# Side-chain swaps in a minibinder for hydrogenase maturation protease

The target is hydrogenase maturation protease from Sphaerotilus.

Target sequence: MTLPTLVIGIGNLSRGDDALGHCVLDALEAEALPDATFECLPVFQLQPEHALDLVGRPGVLIVDAARADHAPGVELTRLRPGRDASWTSHALSPAALLQLCLDLHTGTPQAVPPVWLLSVAGDRFELGDALSAGAEARLVEAVAQARRWCRDVSA

Starting binder sequence: PRSADEEIREIFDQLERRFLVNPDAFDKFLERYDKRKPVFAGDRPGPYIDSFIERVRQKQDDQEKPAFFDAR

In silico complex, binder last:
């Protein structure tokens, strides 16, 4: 039995453009994608138990908002594992989650799938903010990239 | 200087404390793990996950059983 690809959307829905990850998931679920099978997982913050969700997938896509001055636009990159300051906190970075998954599966590294990060730039992150106009525009591109990723990895 | 095993153990100790306070979160964790078991067949992640689950279950059982001198 083969698990579908997994798309994780990270963010706080109450903080403006921080909702972008969840918005991508909503858009993926709203329309049929006939050549791809995927599962969506909305999360507020990545937690250690989410390492279990990665295992056995053909691939995993993590969608997260970023401040525009750190990662402008919409960027899809292959995620590299690594321990960072989040390793011992209640919320893990995507890289730290991938590292935890690898550390748990040293005897079966092939069970750990390739993981990509789809970074979507946000302009404002205040409590109660709606999506900014820039975020709405970038959301269109982000959804297109996520849909293409799902088809490519599912094939 | 900590070993990777000690760092992983610390993470799971924090997760254990969370699951003992919130049993519903533990149930959701078990559902995640059960859904992945066929993928793990033959090659489980080290002893951490299996030992961790047993440890949480044992401590849940201990919380539900009265001590012999506390007969409620």
């Amino acid at each position: 039995m083969t698990l579908p690809t997994l798309v994780i959307g990270i963010g706080n829905l109450s903080r403006g453009d921080d909702a972008l990850g969840h918005c991508v998931l909503d858009a993926l679920e709203a329309e049929a994608l006939p050549d791809a099978t995927f599962e969506c997982l909305p999360v507020f913050q990545l937690q250690p138990e989410h390492a279990l969700d990665l295992v056995g997938r053909p691939g995993v896509l993590i969608v997260d908002a970023a401040r525009a001055d750190h990662a402008p636009g919409v960027e899809l990159t292959r995620l590299r594992p690594g321990r960072d300051a989040s390793w011992t906190s209640h919320a893990l970075s995507p890289a730290a989650l991938l590292q935890l998954c690898l550390d748990l599966h040293t005897g079966t590294p092939q069970a750990v799938p390739p993981v990509w990060l789809l970074s979507v730039a946000g302009d404002r992150f205040e409590l109660g903010d709606a999506l900014s106009a820039g975020a709405e525009a970038r959301l269109v591109e982000a959804v297109a990239q996520a849909r293409r990723w799902c088809r490519d990895v599912s094939a | 200087p900590r070993s990777a095993d000690e760092e992983i153990r610390e993470i799971f100790d924090q997760l254990e404390r969370r699951f003992l306070v919130n049993p519903d979160a533990f149930d959701k964790f078990l559902e995640r793990y059960d859904k992945r078991k066929p993928v793990f067949a033959g090659d489980r992640p080290g002893p951490y996950i299996d030992s961790f689950i047993e440890r949480v279950r044992q401590k849940q059982d201990d919380q539900e059983k009265p001590a012999f001198f506390d007969a409620r």

Every structure and binding outcome here is a prediction from modelling, not a measurement.

## F12Y + R32L

What does F12Y + R32L do to binding, compared with the parent (the best binder so far)?

Result: It weakens predicted binding. In the parent, Phe12 of helix 1 packs against target Leu104, and Arg32 of helix 2 forms a salt bridge with target Asp53. Tyrosine brings a hydroxyl to a greasy contact, and leucine cannot pair with an acid. Either could be costly, but the mutant has no reliable pose to inspect.

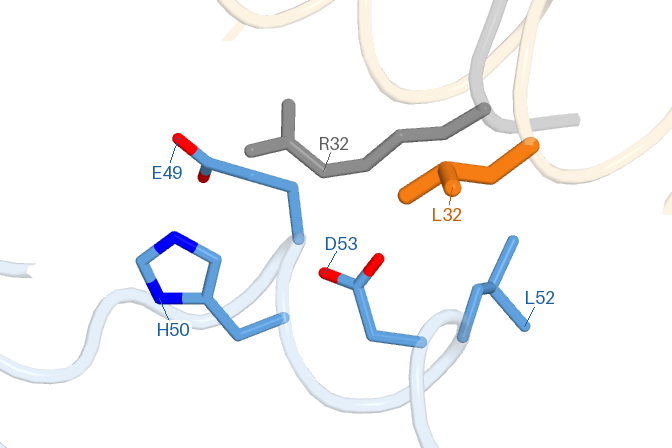
R32L near target Glu49, His50, Leu52 and Asp53, with the old side chain gray, the new one orange and target residues blue. Each close-up shows one of several predicted models, with close polar atoms joined by dashes; the discussion ignores those that don't recur across predictions.

## I11L

Could I11L weaken the interaction with the target?

Result: Unlikely; predicted binding stays similar. The binder's Ile11, in helix 1, rests on target Pro48 and Trp87. Leucine keeps the same size and hydrophobicity, which may explain the tolerance, though its placement is uncertain. The parent stays.

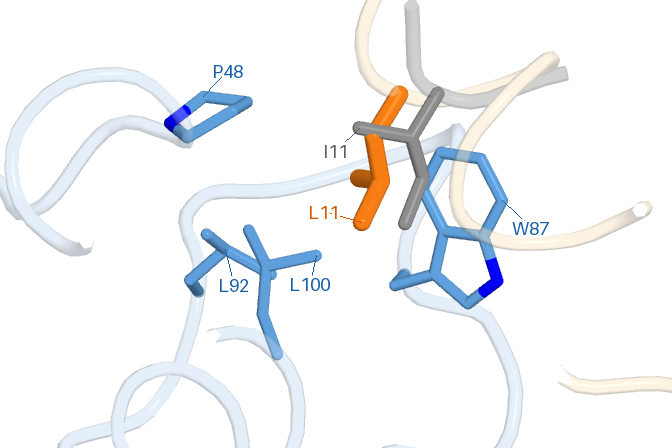
I11L beside target Pro48, Trp87, Leu92 and Leu100.

## I11V + D27E

Would I11V + D27E bind better or worse than the parent?

Result: Far better, by prediction, and this mutant becomes the parent. Binder Val11 lies against target Leu100 and Leu104 instead of Pro48 and Trp87. The binder's Arg18 and Phe19 gain packing on target Glu49, and its Arg36 adds a hydrogen bond to the backbone of target Val55.

The smaller valine may let helix 1 settle differently. Binder position 27, in helix 2, has no lasting target contact with either acid, but neither swap is tested alone, so the credit is shared.

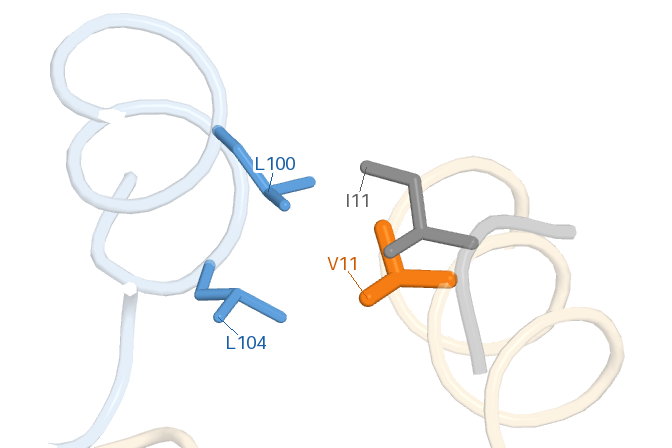
I11V with target Leu100 and Leu104, the old binder overlaid on the new pose.

## L15Q + R36K

Gain, loss or no change from L15Q + R36K?

Result: A large predicted loss, with no dependable pose. The parent's Leu15, in helix 1, packs on target Pro48 and Glu49. Its Arg36, in helix 2, pairs with target Asp53, touches Leu3 and hydrogen-bonds to the backbone of Leu52 and Val55. Glutamine makes a nonpolar contact polar, while lysine keeps the charge but lacks arginine's broad fan of hydrogen-bond donors. Both may contribute.

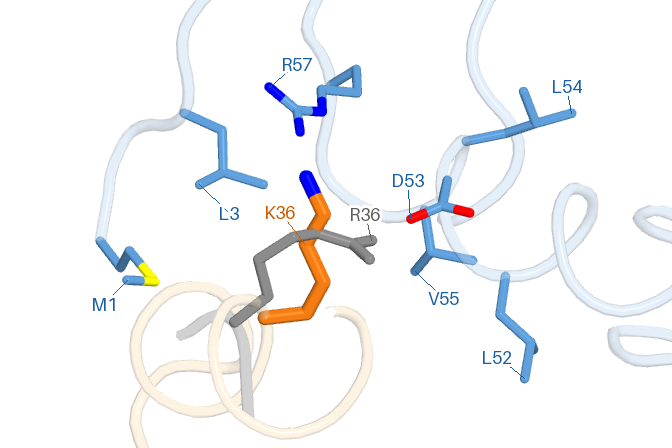
R36K near target Leu52, Asp53, Val55 and Arg57, overlaid on the parent's pose.

## R18P

Does R18P hurt or help binding?

Result: It is predicted to hurt badly. The binder's Arg18 hydrogen-bonds to target Gln47 and forms a salt bridge with Glu49. Proline can do neither and, lacking a backbone NH, may also disrupt helix 1. The model cannot place this mutant confidently.

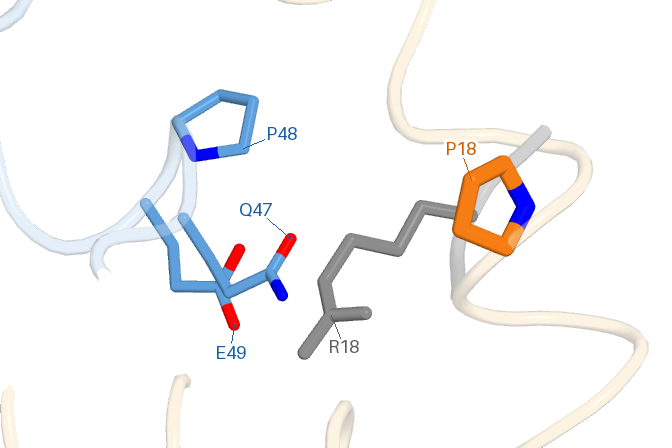
R18P near target Gln47, Pro48 and Glu49, overlaid on the parent's pose.

## L15N + F19K

What does L15N + F19K do to binding?

Result: It greatly weakens predicted binding and leaves the pose unresolved. In the parent's helix 1, Leu15 covers target Pro48 and Glu49, and Phe19 also leans on Glu49. Lysine might seem a natural partner for that glutamate, but losing two hydrophobic side chains probably outweighs any attraction.

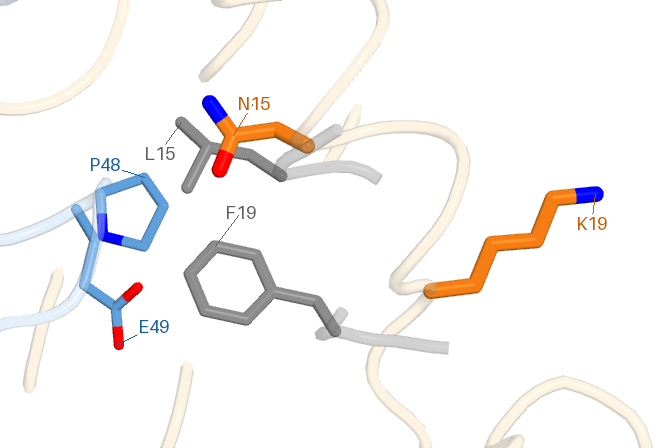
L15N + F19K near target Pro48 and Glu49, overlaid on the parent's pose.

## R36T

Could R36T weaken the interaction?

Result: Yes, the predicted weakening is large, and no trustworthy pose emerges. This swap isolates binder Arg36. Threonine is uncharged, so the salt bridge to target Asp53 cannot form, and it is probably too short to reach the backbone of target Leu52 and Val55.

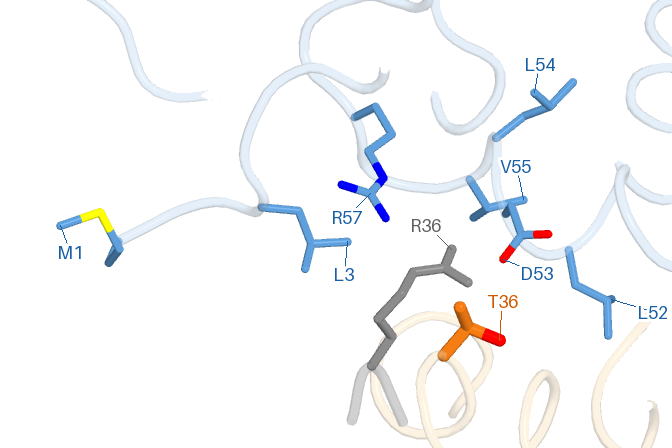
R36T near target Leu3, Leu52, Asp53, Val55 and Arg57.

## F12L + R36L

Would F12L + R36L bind better or worse than the parent?

Result: Worse, according to the model. Binder Leu12 only grazes target Leu104, where phenylalanine packs in the parent. Binder Leu36 lies against target Leu52 and Asp53 but gives up the salt bridge and backbone hydrogen bonds. The packing that remains apparently cannot cover these losses.

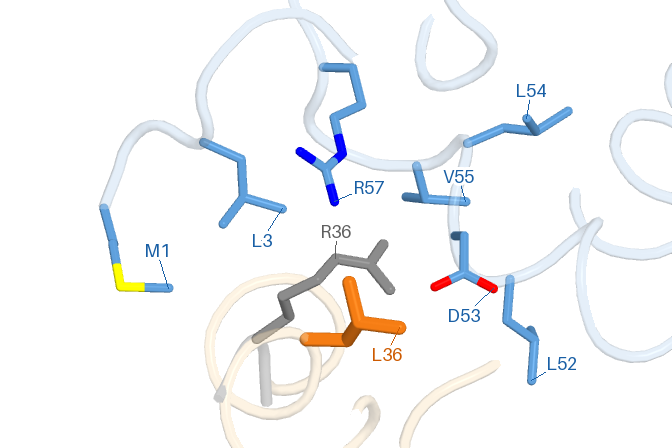
R36L near target Leu3, Leu52, Asp53, Val55 and Arg57.

## R32K + I49R

Gain, loss or no change from R32K + I49R?

Result: A large loss is predicted. Binder Lys32 preserves the salt bridge to target Asp53. In binder helix 3, however, Ile49 packs on target Leu52, while its replacement, Arg49, merely brushes Leu104. The pose shifts, and binder Val11 leaves target Leu100 and Leu104. A charge in this hydrophobic patch is the likelier culprit, though the swaps are not separated.

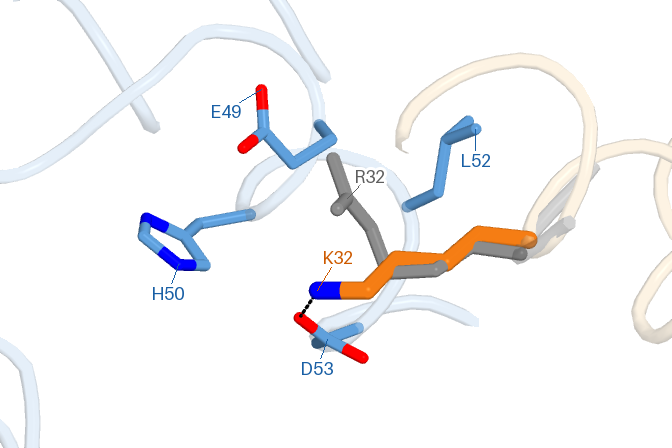
R32K with target Glu49, His50, Leu52 and Asp53, the old binder overlaid on the new pose.

## A4G + F19Y

Does A4G + F19Y hurt or help binding?

Result: It hurts severely in the prediction. The parent's Ala4 touches target Thr106, and its Phe19 packs on target Glu49. Glycine removes a methyl group and may loosen helix 1, while tyrosine adds a hydroxyl that needs a partner. Without a credible pose, the size of the drop remains unexplained.

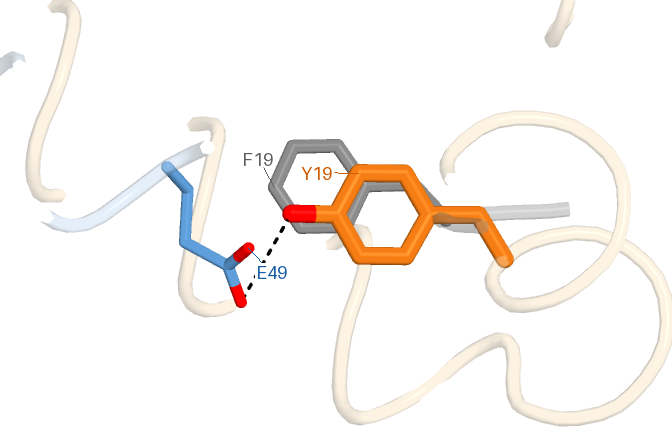
F19Y beside target Glu49.

## I8T + F29W

What does I8T + F29W do to binding?

Result: It weakens predicted binding despite new hydrogen bonds. In binder helix 1, Thr8 keeps isoleucine's contact with target Leu104 and bonds to Thr106 and the backbone of Asp103. In helix 2, Trp29 keeps phenylalanine's contact with target Leu52 but loses Glu49. Binder Val39 and Phe40 also lose packing on target Val55 and Leu52, respectively. The new bonds may not repay the disturbed packing and the cost of shedding water.

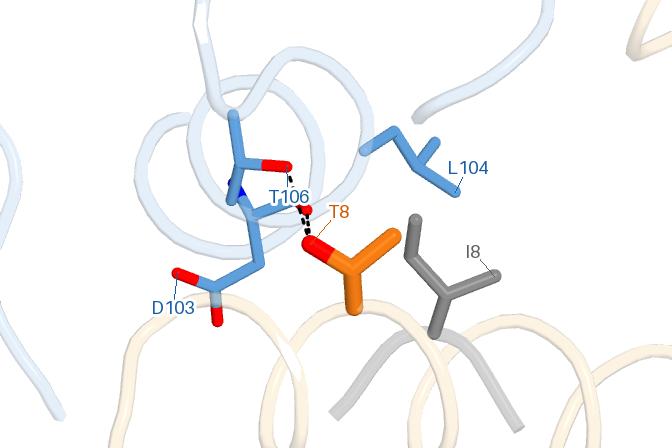
I8T with target Asp103, Leu104 and Thr106.

## R36I

Could R36I weaken the interaction?

Result: Yes, it is expected to weaken it greatly, and the pose is uncertain. Isoleucine at binder position 36 offers bulk, but no charge for target Asp53 and no side-chain donors for the nearby backbone. Like threonine, it branches close to its own backbone, which may also suit helix 2 poorly.

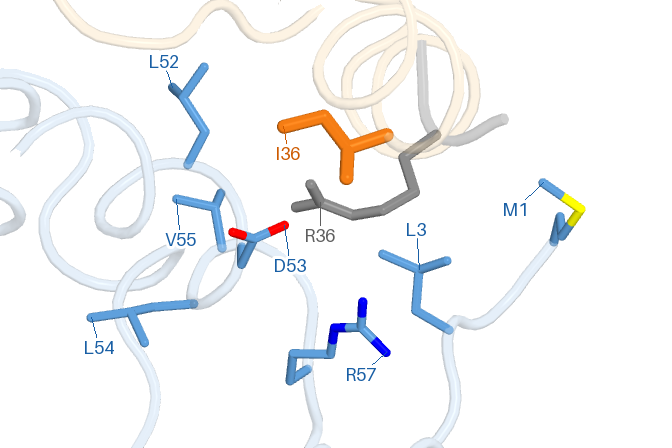
R36I near target Leu3, Leu52, Asp53, Val55 and Arg57.

## R36K + R44G

Would R36K + R44G bind better or worse than the parent?

Result: Far worse, in the prediction. Binder Lys36 still touches target Asp53 and sits near the like charge of target Arg57, but the salt bridge and backbone hydrogen bonds are gone. Positive charge alone seems insufficient here. The binder's loop residue 44 hardly contacts the target as arginine or glycine, although added flexibility could matter.

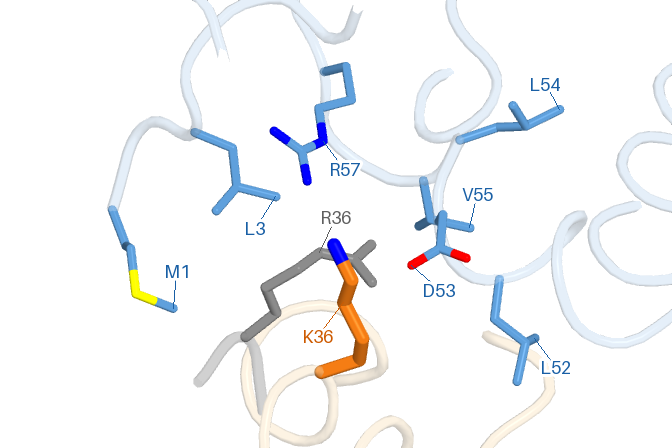
R36K near target Leu3, Leu52, Asp53, Val55 and Arg57.

## D43V

Gain, loss or no change from D43V?

Result: A predicted gain, and this mutant becomes the parent. Asp43, in the binder loop between helices 2 and 3, hydrogen-bonds to target His105 and Thr108. Valine trades those bonds for packing on His105 and Ala111. Next door, binder Arg44 gains packing on target His105 and bonds through its own backbone to Thr108. A small nonpolar group probably nestles here more cheaply than a charged one, which must give up water.

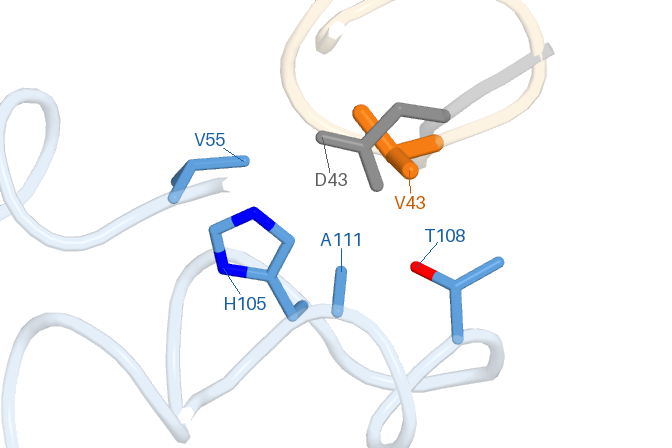
D43V with target Val55, His105, Thr108 and Ala111.

## R18H

Does R18H hurt or help binding?

Result: It hurts, by a wide predicted margin. Binder His18 packs on target Pro48 and Trp87, giving up arginine's contact with Gln47 and salt bridge to Glu49. The pose moves, and the binder's Ile8 and Val11 lose target Leu104 and Leu100, respectively. Histidine, shorter and mostly neutral, seems unable to anchor helix 1 as arginine does.

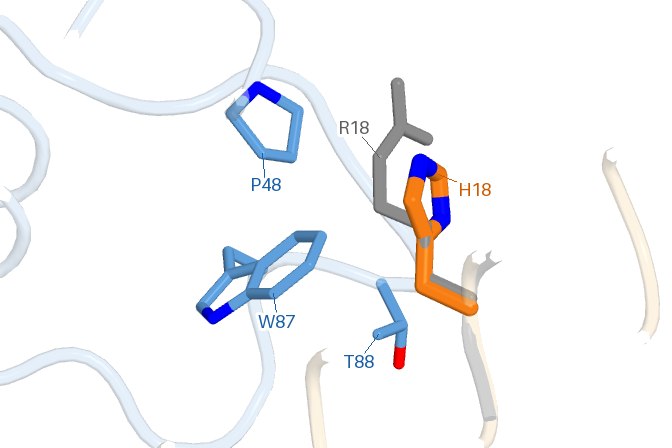
R18H with target Pro48, Trp87 and Thr88, the old binder overlaid on the new pose.

## L15V + F40Y

What does L15V + F40Y do to binding?

Result: It weakens predicted binding. Binder Val15 retains the contacts with target Pro48 and Glu49. In helix 2, Tyr40 keeps phenylalanine's packing on target Leu52 and Val55 and adds hydrogen bonds to His105 and the Leu52 backbone. Yet binder Val11 loses target Leu100 and Leu104, and binder Ala4 loses Thr106. Either swap might unseat helix 1.

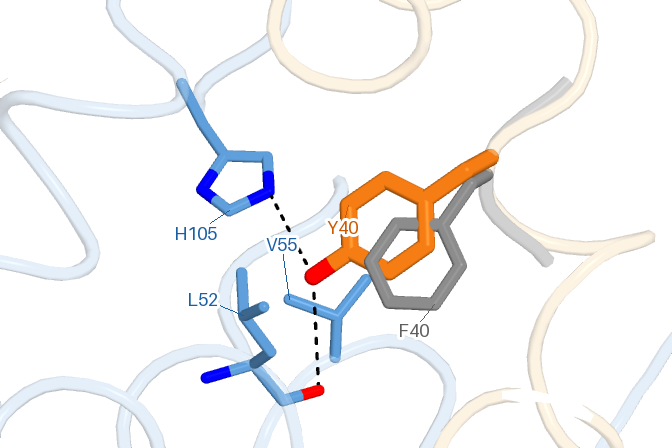
F40Y with target Leu52, Val55 and His105.

## What this target wants from a binder

The best design carries I11V + D27E + D43V. It has a confidently modelled interface and is predicted to bind far better than the starting binder.

Final binder sequence: PRSADEEIREVFDQLERRFLVNPDAFEKFLERYDKRKPVFAGVRPGPYIDSFIERVRQKQDDQEKPAFFDAR

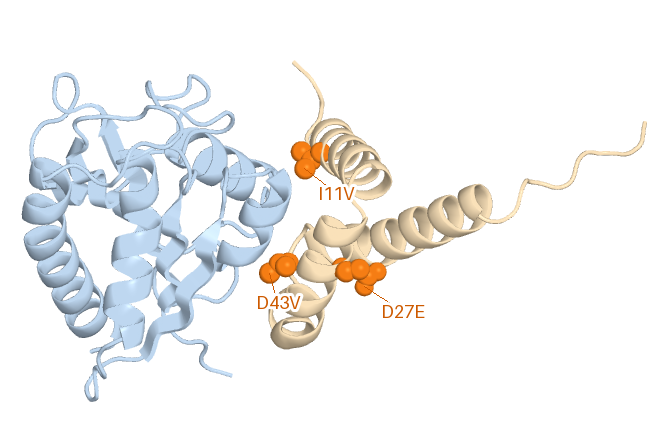
The final complex, with the target pale blue, the binder pale orange and side chains that differ from the start as orange spheres.

The predictions favor arginine at binder positions 18 and 36. Arg18 pairs with target Glu49, while Arg36 pairs with Asp53 and bonds to the surrounding backbone. Every mutant replacing either one fares worse. Binder Arg32 supplies a further salt bridge to target Asp53.

They also favor a hydrophobic face. Binder Ile8 and Val11 meet the target's Leu100–Leu104 patch, and binder Leu15 and Phe19 cover the Pro48–Glu49 stretch. The binder's Phe12, Phe29, Phe40 and Ile49 surround target Leu52. Most evidence for these positions comes from paired swaps, so individual preferences are less certain. A single swap does support valine over aspartate at binder position 43, beside target His105 and Ala111.

The predictions argue against shortening or neutralizing the two anchoring arginines, putting polar or charged groups into the hydrophobic face, and adding hydrogen bonds at the expense of packing across the rest of the interface.